The target is the bacterial divalent-cation tolerance protein CutA: MTSKPSSRQAADSRESRENRDSQWTTLCVVTTTVADAAEADDLGRSLVAAKAAACVQSESITSYYEWDGVLQATPEWRLVCKTLPDALPRLTELLRKQHSYEVPQISMRTELCLQDYAQWLRKQVHA

The starting design is a 65-residue minibinder: NPFTREQILEFIYATIRTAGRLLRRVREALERGDPATAELYGAAAERVLEKAGEWLRELREELAQ

The predicted pose of the binder on its target:
């Protein structure tokens, strides 16, 4: 009497394929810009310490725009904040109250990330 | 209010540091004879201090409970 090795092999293969297919999940990325590096450092530290973002990346940028008919080229610092959907209210409240601009750029997008990274993110942020 | 008292206090300190940096820019602009730029930084500093005041009122309201 033989066991069912092909049924077990099919179940194992399906289970492996399902695990591979479910490796991607959603994170939220919030982007904002500030006027100087020291503000970027303060805000980035605040966001992580408050568990509003798991990771905040800071980068120096140049912003081009017209103001009073004159093209501006302004150095700024961009913060890229990695978080989860249920932490967005915590994140946006902190940005609204700590940001120095009157009307700051605050934008959000969703991205897919590998599940191990999302599991780490979950431990770093609070709703 | 999603933040702890300790977090709010740290936000107040961070906001005050930002205001301080803006005021240094006011001083620098005045020293170089540029009062228009000093006014712009002064207005920004005023807005930032108002935000610190908002955080502080929230902290005081929570402490009064």
């Amino acid at each position: 009497m033989t066991s069912k090795p092909s049924s077990r092999q099919a179940a194992d293969s399906r289970e492996s394929r399902e695990n591979r297919d479910s490796q991607w999940t959603t994170l939220c990325v919030v982007t904002t810009t500030v006027a100087d590096a020291a503000e970027a450092d303060d805000l980035g530290r605040s966001l992580v310490a408050a568990k509003a973002a798991a990771c905040v990346q800071s980068e120096s940028i140049t912003s081009y725009y017209e103001w009073d008919g004159v093209l501006q080229a302004t150095p700024e610092w961009r913060l890229v904040c990695k978080t989860l959907p249920d932490a967005l209210p915590r994140l946006t409240e902190l940005l609204r109250k700590q940001h120095s601009y009157e009307v700051p750029q605050i934008s959000m997008r969703t991205e897919l990330c590998l599940q191990d990274y999302a599991q780490w993110l979950r431990k770093q942020v609070h709703a | 209010n999603p933040f702890t008292r300790e977090q709010i206090l740290e936000f107040i300190y961070a906001t005050i540091r930002t205001a301080g940096r803006l005021l240094r820019r006011v001083r620098e602009a005045l020293e170089r004879g540029d009062p228009a730029t000093a006014e712009l930084y002064g207005a920004a500093a005023e807005r930032v201090l108002e935000k610190a005041g908002e955080w502080l009122r929230e902290l005081r309201e929570e402490l009064a409970q």

The binder lays two helices across a site with three chemically distinct parts. The target's A50 and L94 form a small hydrophobic patch beside R90, its D36 and D42 make an acidic patch, and its stretch from R96 to E102 offers exposed backbone where a helix ends. All structures and binding outcomes here are computed, and none has been tested at the bench. Each design changes the parent, meaning the best binder so far.

We begin with Q7S+F11N+R21K. The binder's Q7 and F11 rest on target A50, F11 also covers S46 and L94, and binder R21 pairs with target D36 and D42. With these changes, the binder is predicted to bind far less tightly. No reliable pose emerges. Putting a small amide on a hydrophobic patch is a plausible cost, though the three changes cannot be separated.

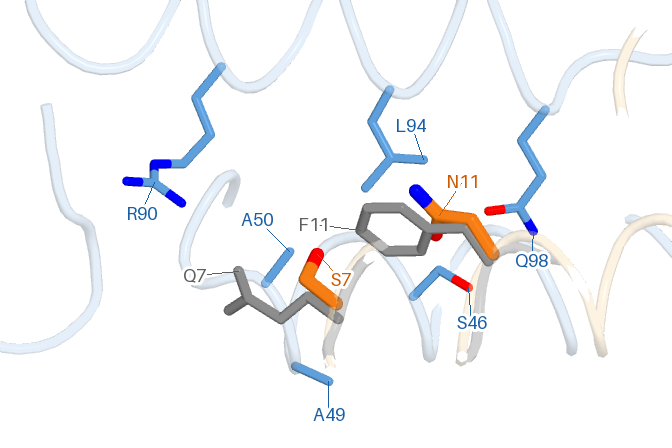
F11N and Q7S are laid onto the parent's pose near target S46, A50 and L94, with old side chains gray, new ones orange and target residues blue. These views use one predicted model apiece and draw its polar contacts as dashes; only those that persist from model to model count as bonds in the text.

R17F+R25E+E58D alters three residues that form salt bridges, to target D42, D36 and K97 respectively. In their presence, predicted binding is greatly diminished, and the binder's placement becomes uncertain. I suspect the acidic patch, which loses two cationic partners and is offered a carboxylate.

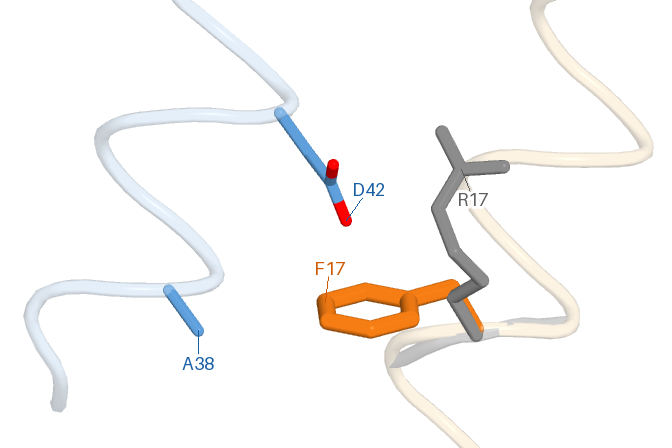
R17F is laid onto the parent's pose beside target A38 and D42.

In P2M+A44R+K51Y, the old P2 makes a backbone hydrogen bond to target R90, A44 has no steady contact, and K51 hydrogen-bonds to the backbone of target R96 and H99. With these changes, the models suggest the binder may well bind more avidly, and this becomes the parent.

M2 keeps the hydrogen bond and adds packing against target P89 and R90. R44 reaches the backbone of target R96, H99 and Y101 and pairs with E102, while Y51 lies against target K97. A guanidinium suits the free carbonyls at a helix end, so R44 may take over the old lysine's job while the other two add buried surface.

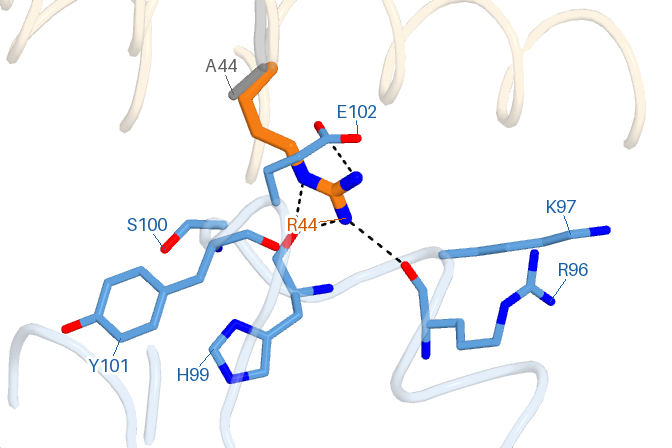
A44R is shown by target R96, H99, Y101 and E102, with the old binder laid onto the new pose.

T18S+R47P replaces a threonine that touches target S100 and bonds to the Q98 backbone, and an arginine paired with target E102. Placed in the parent, it shifts predicted binding very unfavorably, leaving no trustworthy pose. Proline lacks the amide hydrogen a helix needs, so distortion of the second helix is the likelier cause.

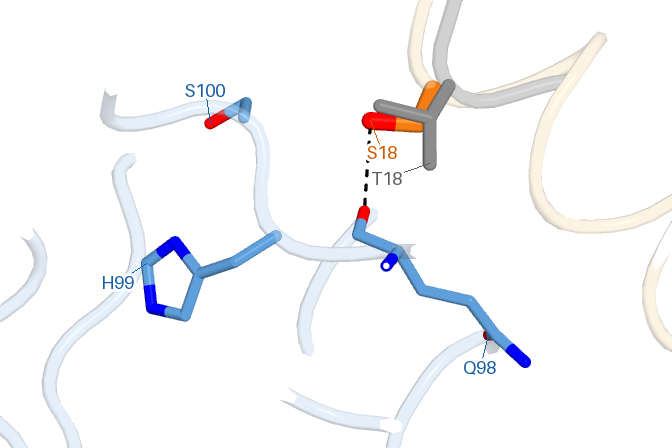
T18S is shown beside target Q98, H99 and S100.

Next comes F3R+Q7D+A14K. F3 lies against target R90 and L94, Q7 grazes that same region, and A14 sits against target Q98. What this variant does to predicted binding is reduce it sharply. There is no dependable pose to inspect, but an arginine could be repelled by target R90, and lysine may not fit where alanine did.

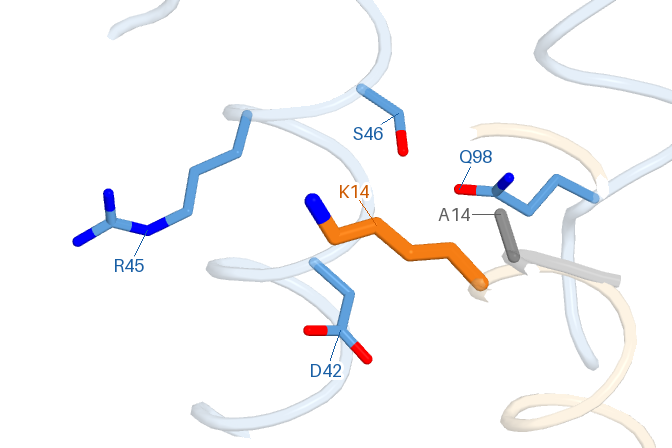
A14K is shown among target D42, R45, S46 and Q98.

F3V+R25E+R47S changes the same phenylalanine, along with R25, now paired with target D36 and E39, and R47, the partner of target E102. My guess from the modelling is that it greatly weakens binding. The complex is poorly defined. As in the earlier design carrying R25E, a negative charge facing the acidic patch is a likely contributor.

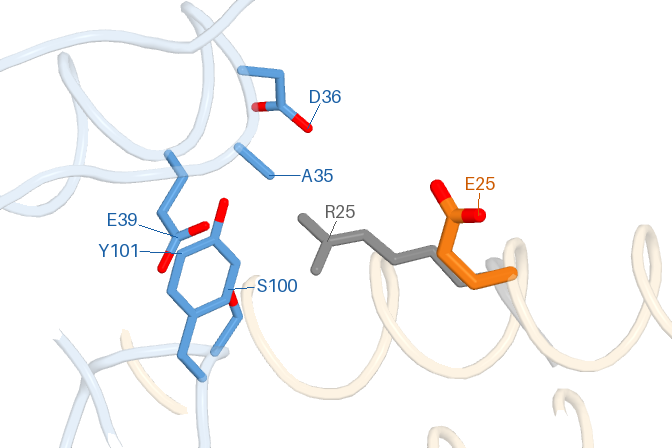
R25E is shown near target D36, E39 and S100.

In M2W+F3D+R21E, the outgoing M2 and F3 together cover target P89, R90 and L94, and R21 pairs with target D42. With these changes, the binder is expected to bind much less tightly. It finds no convincing pose, perhaps because one new carboxylate lands on nonpolar surface and the other among acids.

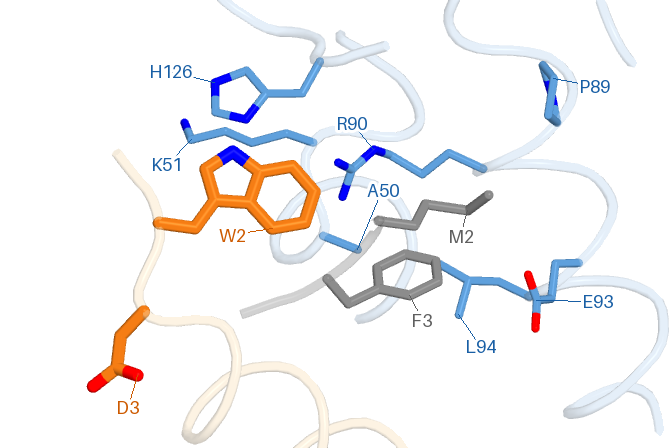
M2W and F3D are laid onto the parent's pose near target P89, R90 and L94.

R21L+L22V replaces that arginine, which also lies along target E39, and a leucine touching target S100. In the presence of this pair, modelled binding is diminished. L21 still meets target E39 and V22 still meets target S100, but the salt bridge to D42 is gone, which seems the simplest explanation.

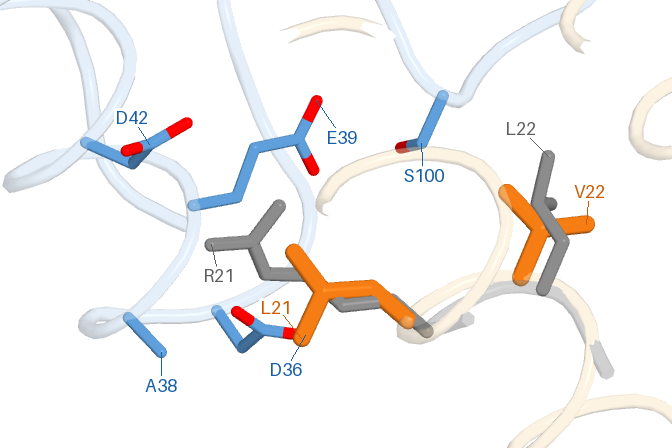
R21L and L22V are shown with target E39, D42 and S100.

F11Y+R44T+E54W involves F11 on target A50 and L94, R44 along the target's R96 to E102 stretch, and E54, paired with target K97. With these changes, the binder may well bind far less avidly, according to the prediction. No pose is credible. Threonine is probably too short to make the arginine's hydrogen bonds, and tryptophan cannot replace a salt bridge.

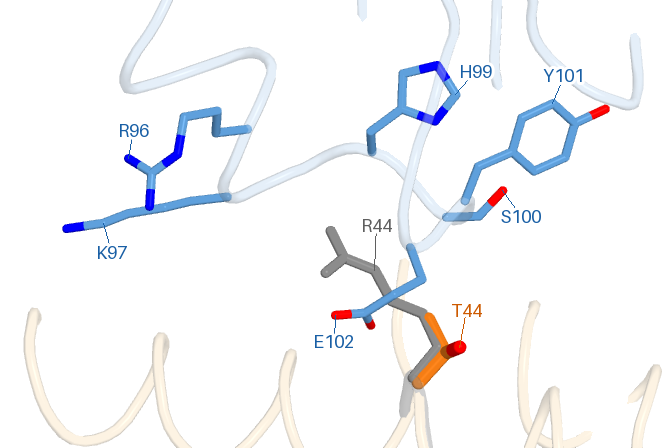
R44T is laid onto the parent's pose by target R96, H99, Y101 and E102.

In E10I+T15N+E39R, neither binder glutamate has a steady target contact, and T15 rests against target Q98. Placed in the parent, the set shifts predicted binding favorably and is carried forward.

N15 stays against target Q98 and adds a hydrogen bond to the K97 backbone, though the binder's T18 loses its bond to Q98. I10 brushes target S46 and A49, and R39 makes no lasting contact. The new hydrogen bond may help, as may a less negative binder near the acidic patch, but neither effect is isolated.

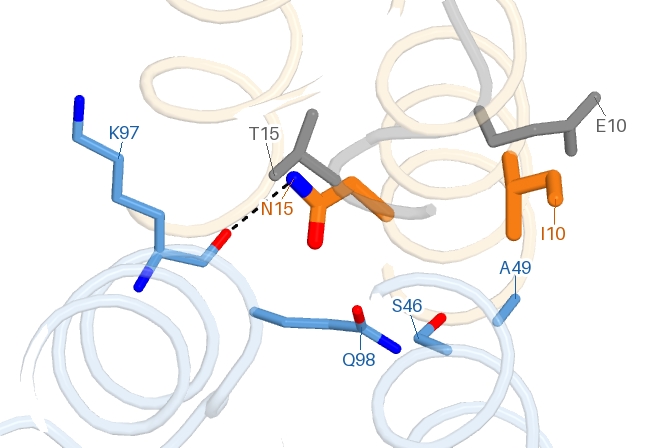
T15N and E10I are shown with target S46, A49, K97 and Q98.

F11E+A14I+L22I changes the ring covering target S46, A50 and L94, the alanine against target Q98, and a leucine that just reaches target S100. Its effect on computed binding is a large reduction, with no clear docking position. Burying a charge on the hydrophobic patch should be costly, and isoleucine may crowd target Q98.

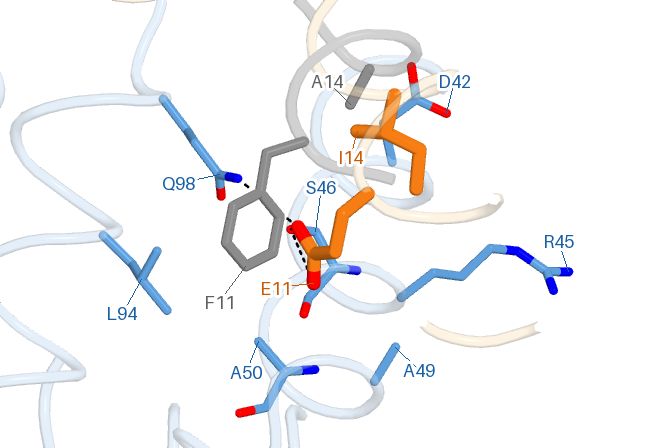
F11E and A14I are shown with target S46, A50, L94 and Q98.

In F3Y+I10E+R17Q, F3 starts against target A50, R90 and E93, I10 skims target S46 and A49, and R17 pairs with target D42. My reading of the prediction is that this weakens binding. Y3 hydrogen-bonds to target E93 but leaves A50, and the binder's neighbouring M2 loses its packing. E10 has no steady partner, and Q17 touches target D42 without a charge to offer. The new hydrogen bond apparently fails to repay these losses.

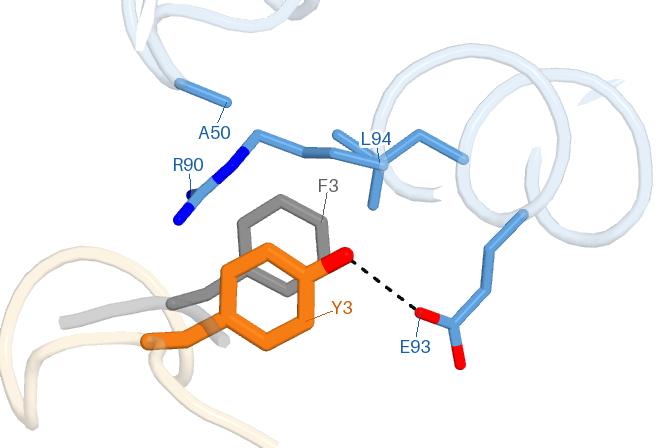
F3Y is shown with target A50, R90, E93 and L94.

F11L+W55E replaces two aromatics, F11 on the hydrophobic patch and W55 against target K97. With this pair, the binder is predicted to hold the target far less tightly, and its position is unresolved. Leucine may cover the patch less fully. Glutamate could in principle pair with the lysine, but offers no broad face for its aliphatic stem.

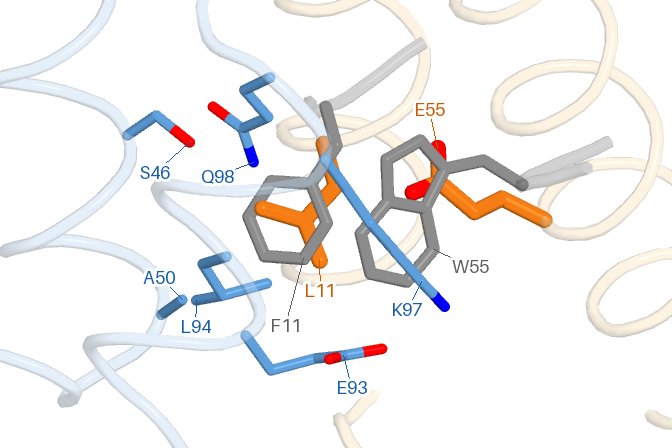
F11L and W55E are shown with target A50, L94 and K97.

F3D+R47Y changes the ring on target A50, R90 and E93 and the arginine paired with target E102. In their presence, computed binding is severely diminished. The binder adopts a different pose, where D3 has no steady contact and Y47 lies on target K97. Losing contacts at two separate parts of the site may be what lets it move.

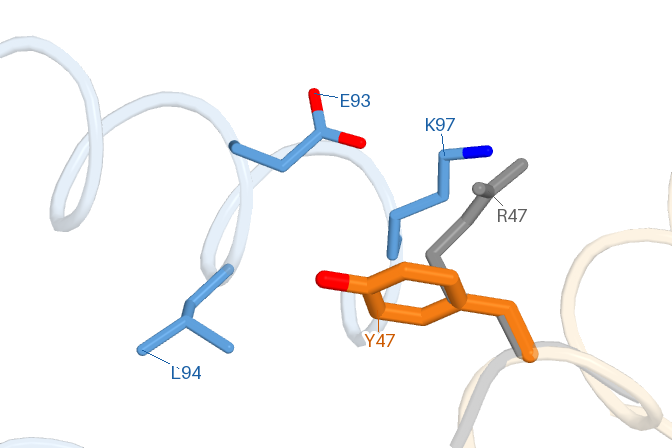
R47Y is shown near target E93, L94 and K97, with the old binder laid onto the new pose.

F11Y+W55Y puts tyrosines in place of the phenylalanine on target S46, A50 and L94 and the tryptophan on target K97. With these, the modelled binder may well bind less avidly. Y11 keeps target A50 and L94 and hydrogen-bonds to R90, but the binder's M2 loses its hold on P89 and R90. Y55 only grazes target L94 and K97. The Y11 hydroxyl may compete with M2 for target R90, and the smaller ring at 55 probably buries less surface.

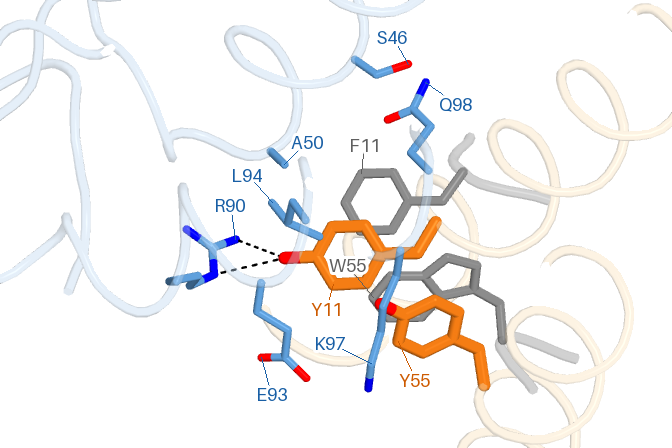
F11Y and W55Y are shown with target A50, R90, L94 and K97.

Y41N+E50R changes two residues of the second helix, neither in steady contact with the target. Placed in the parent, the pair shifts computed binding favorably, giving a new parent. Neither new side chain engages the target either. Elsewhere, the binder's T18, R25 and R47 gain packing on target E39, D36 and S100 respectively, while R47 loses its salt bridge to E102. The contacts do not clearly explain the gain.

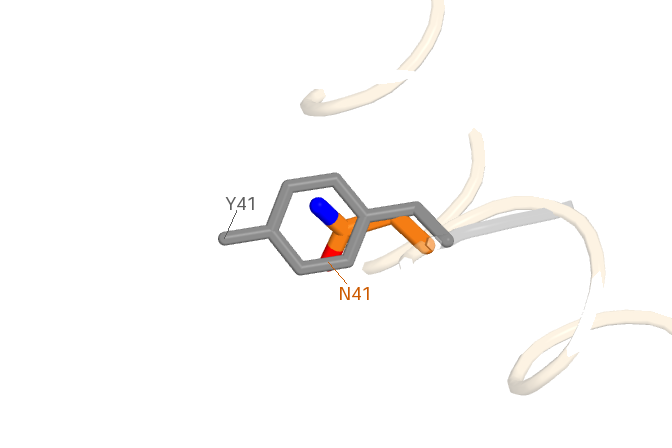
Y41N is shown, with no target residue close enough to draw.

R21V+R47S replaces the arginine bridging target D36 and D42 and the one lying along target S100 to E102. What this does to expected binding is reduce it drastically. The binder cannot be placed with confidence, presumably because neither short, neutral side chain can stand in for an arginine.

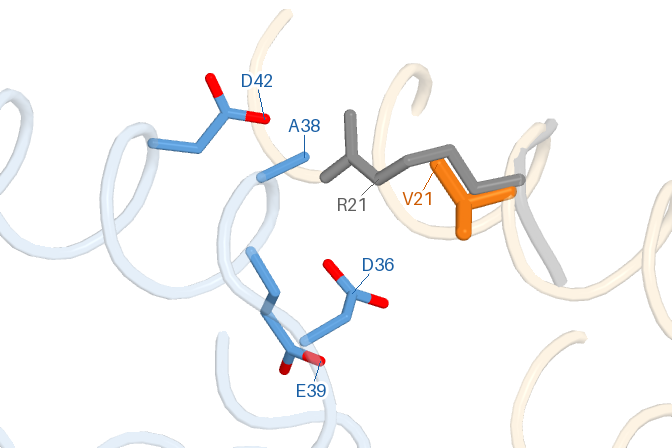
R21V is laid onto the parent's pose by target D36, A38, E39 and D42.

R5P+Q65R changes a residue near the start of the first helix and the binder's C-terminal residue, neither with a steady target contact. My guess from the models is that binding is about unchanged, so the parent stays. Both new residues remain off the interface. Proline is probably tolerated here because a helix's first turn does not need its amide hydrogen.

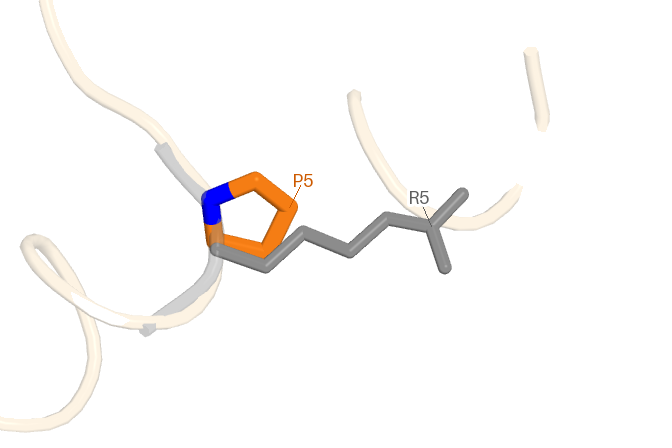
R5P is shown, with no target residue near enough to include.

The best design is therefore the one made by Y41N+E50R, carrying P2M+E10I+T15N+E39R+Y41N+A44R+E50R+K51Y in all. It is predicted to bind far better than the start, with a confidently modelled interface: NMFTREQILIFIYANIRTAGRLLRRVREALERGDPATARLNGARAERVLRYAGEWLRELREELAQ

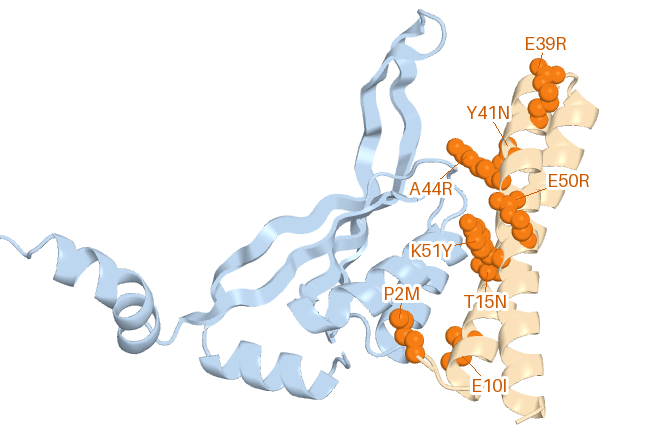
The whole final complex is shown with the target pale blue, the binder pale orange and side chains that differ from the start as orange spheres.

Since every design combines changes, the preferences of single positions are inferences. Around the target's hydrophobic patch and R90, the predictions favor methionine at binder position 2 and phenylalanines at 3 and 11. Facing target D36 and D42, they favor arginines at 17, 21 and 25. Along the target's K97 to E102 stretch, they favor a small residue at 14, asparagine at 15 to bond to the backbone, and long arginines at 44 and 47, with the binder's Y51, W55 and E54 surrounding target K97. They disfavor designs that put charges or small polar groups in place of the interface aromatics, acids opposite the acidic patch, short side chains in place of the contacting arginines, or proline in the middle of a helix.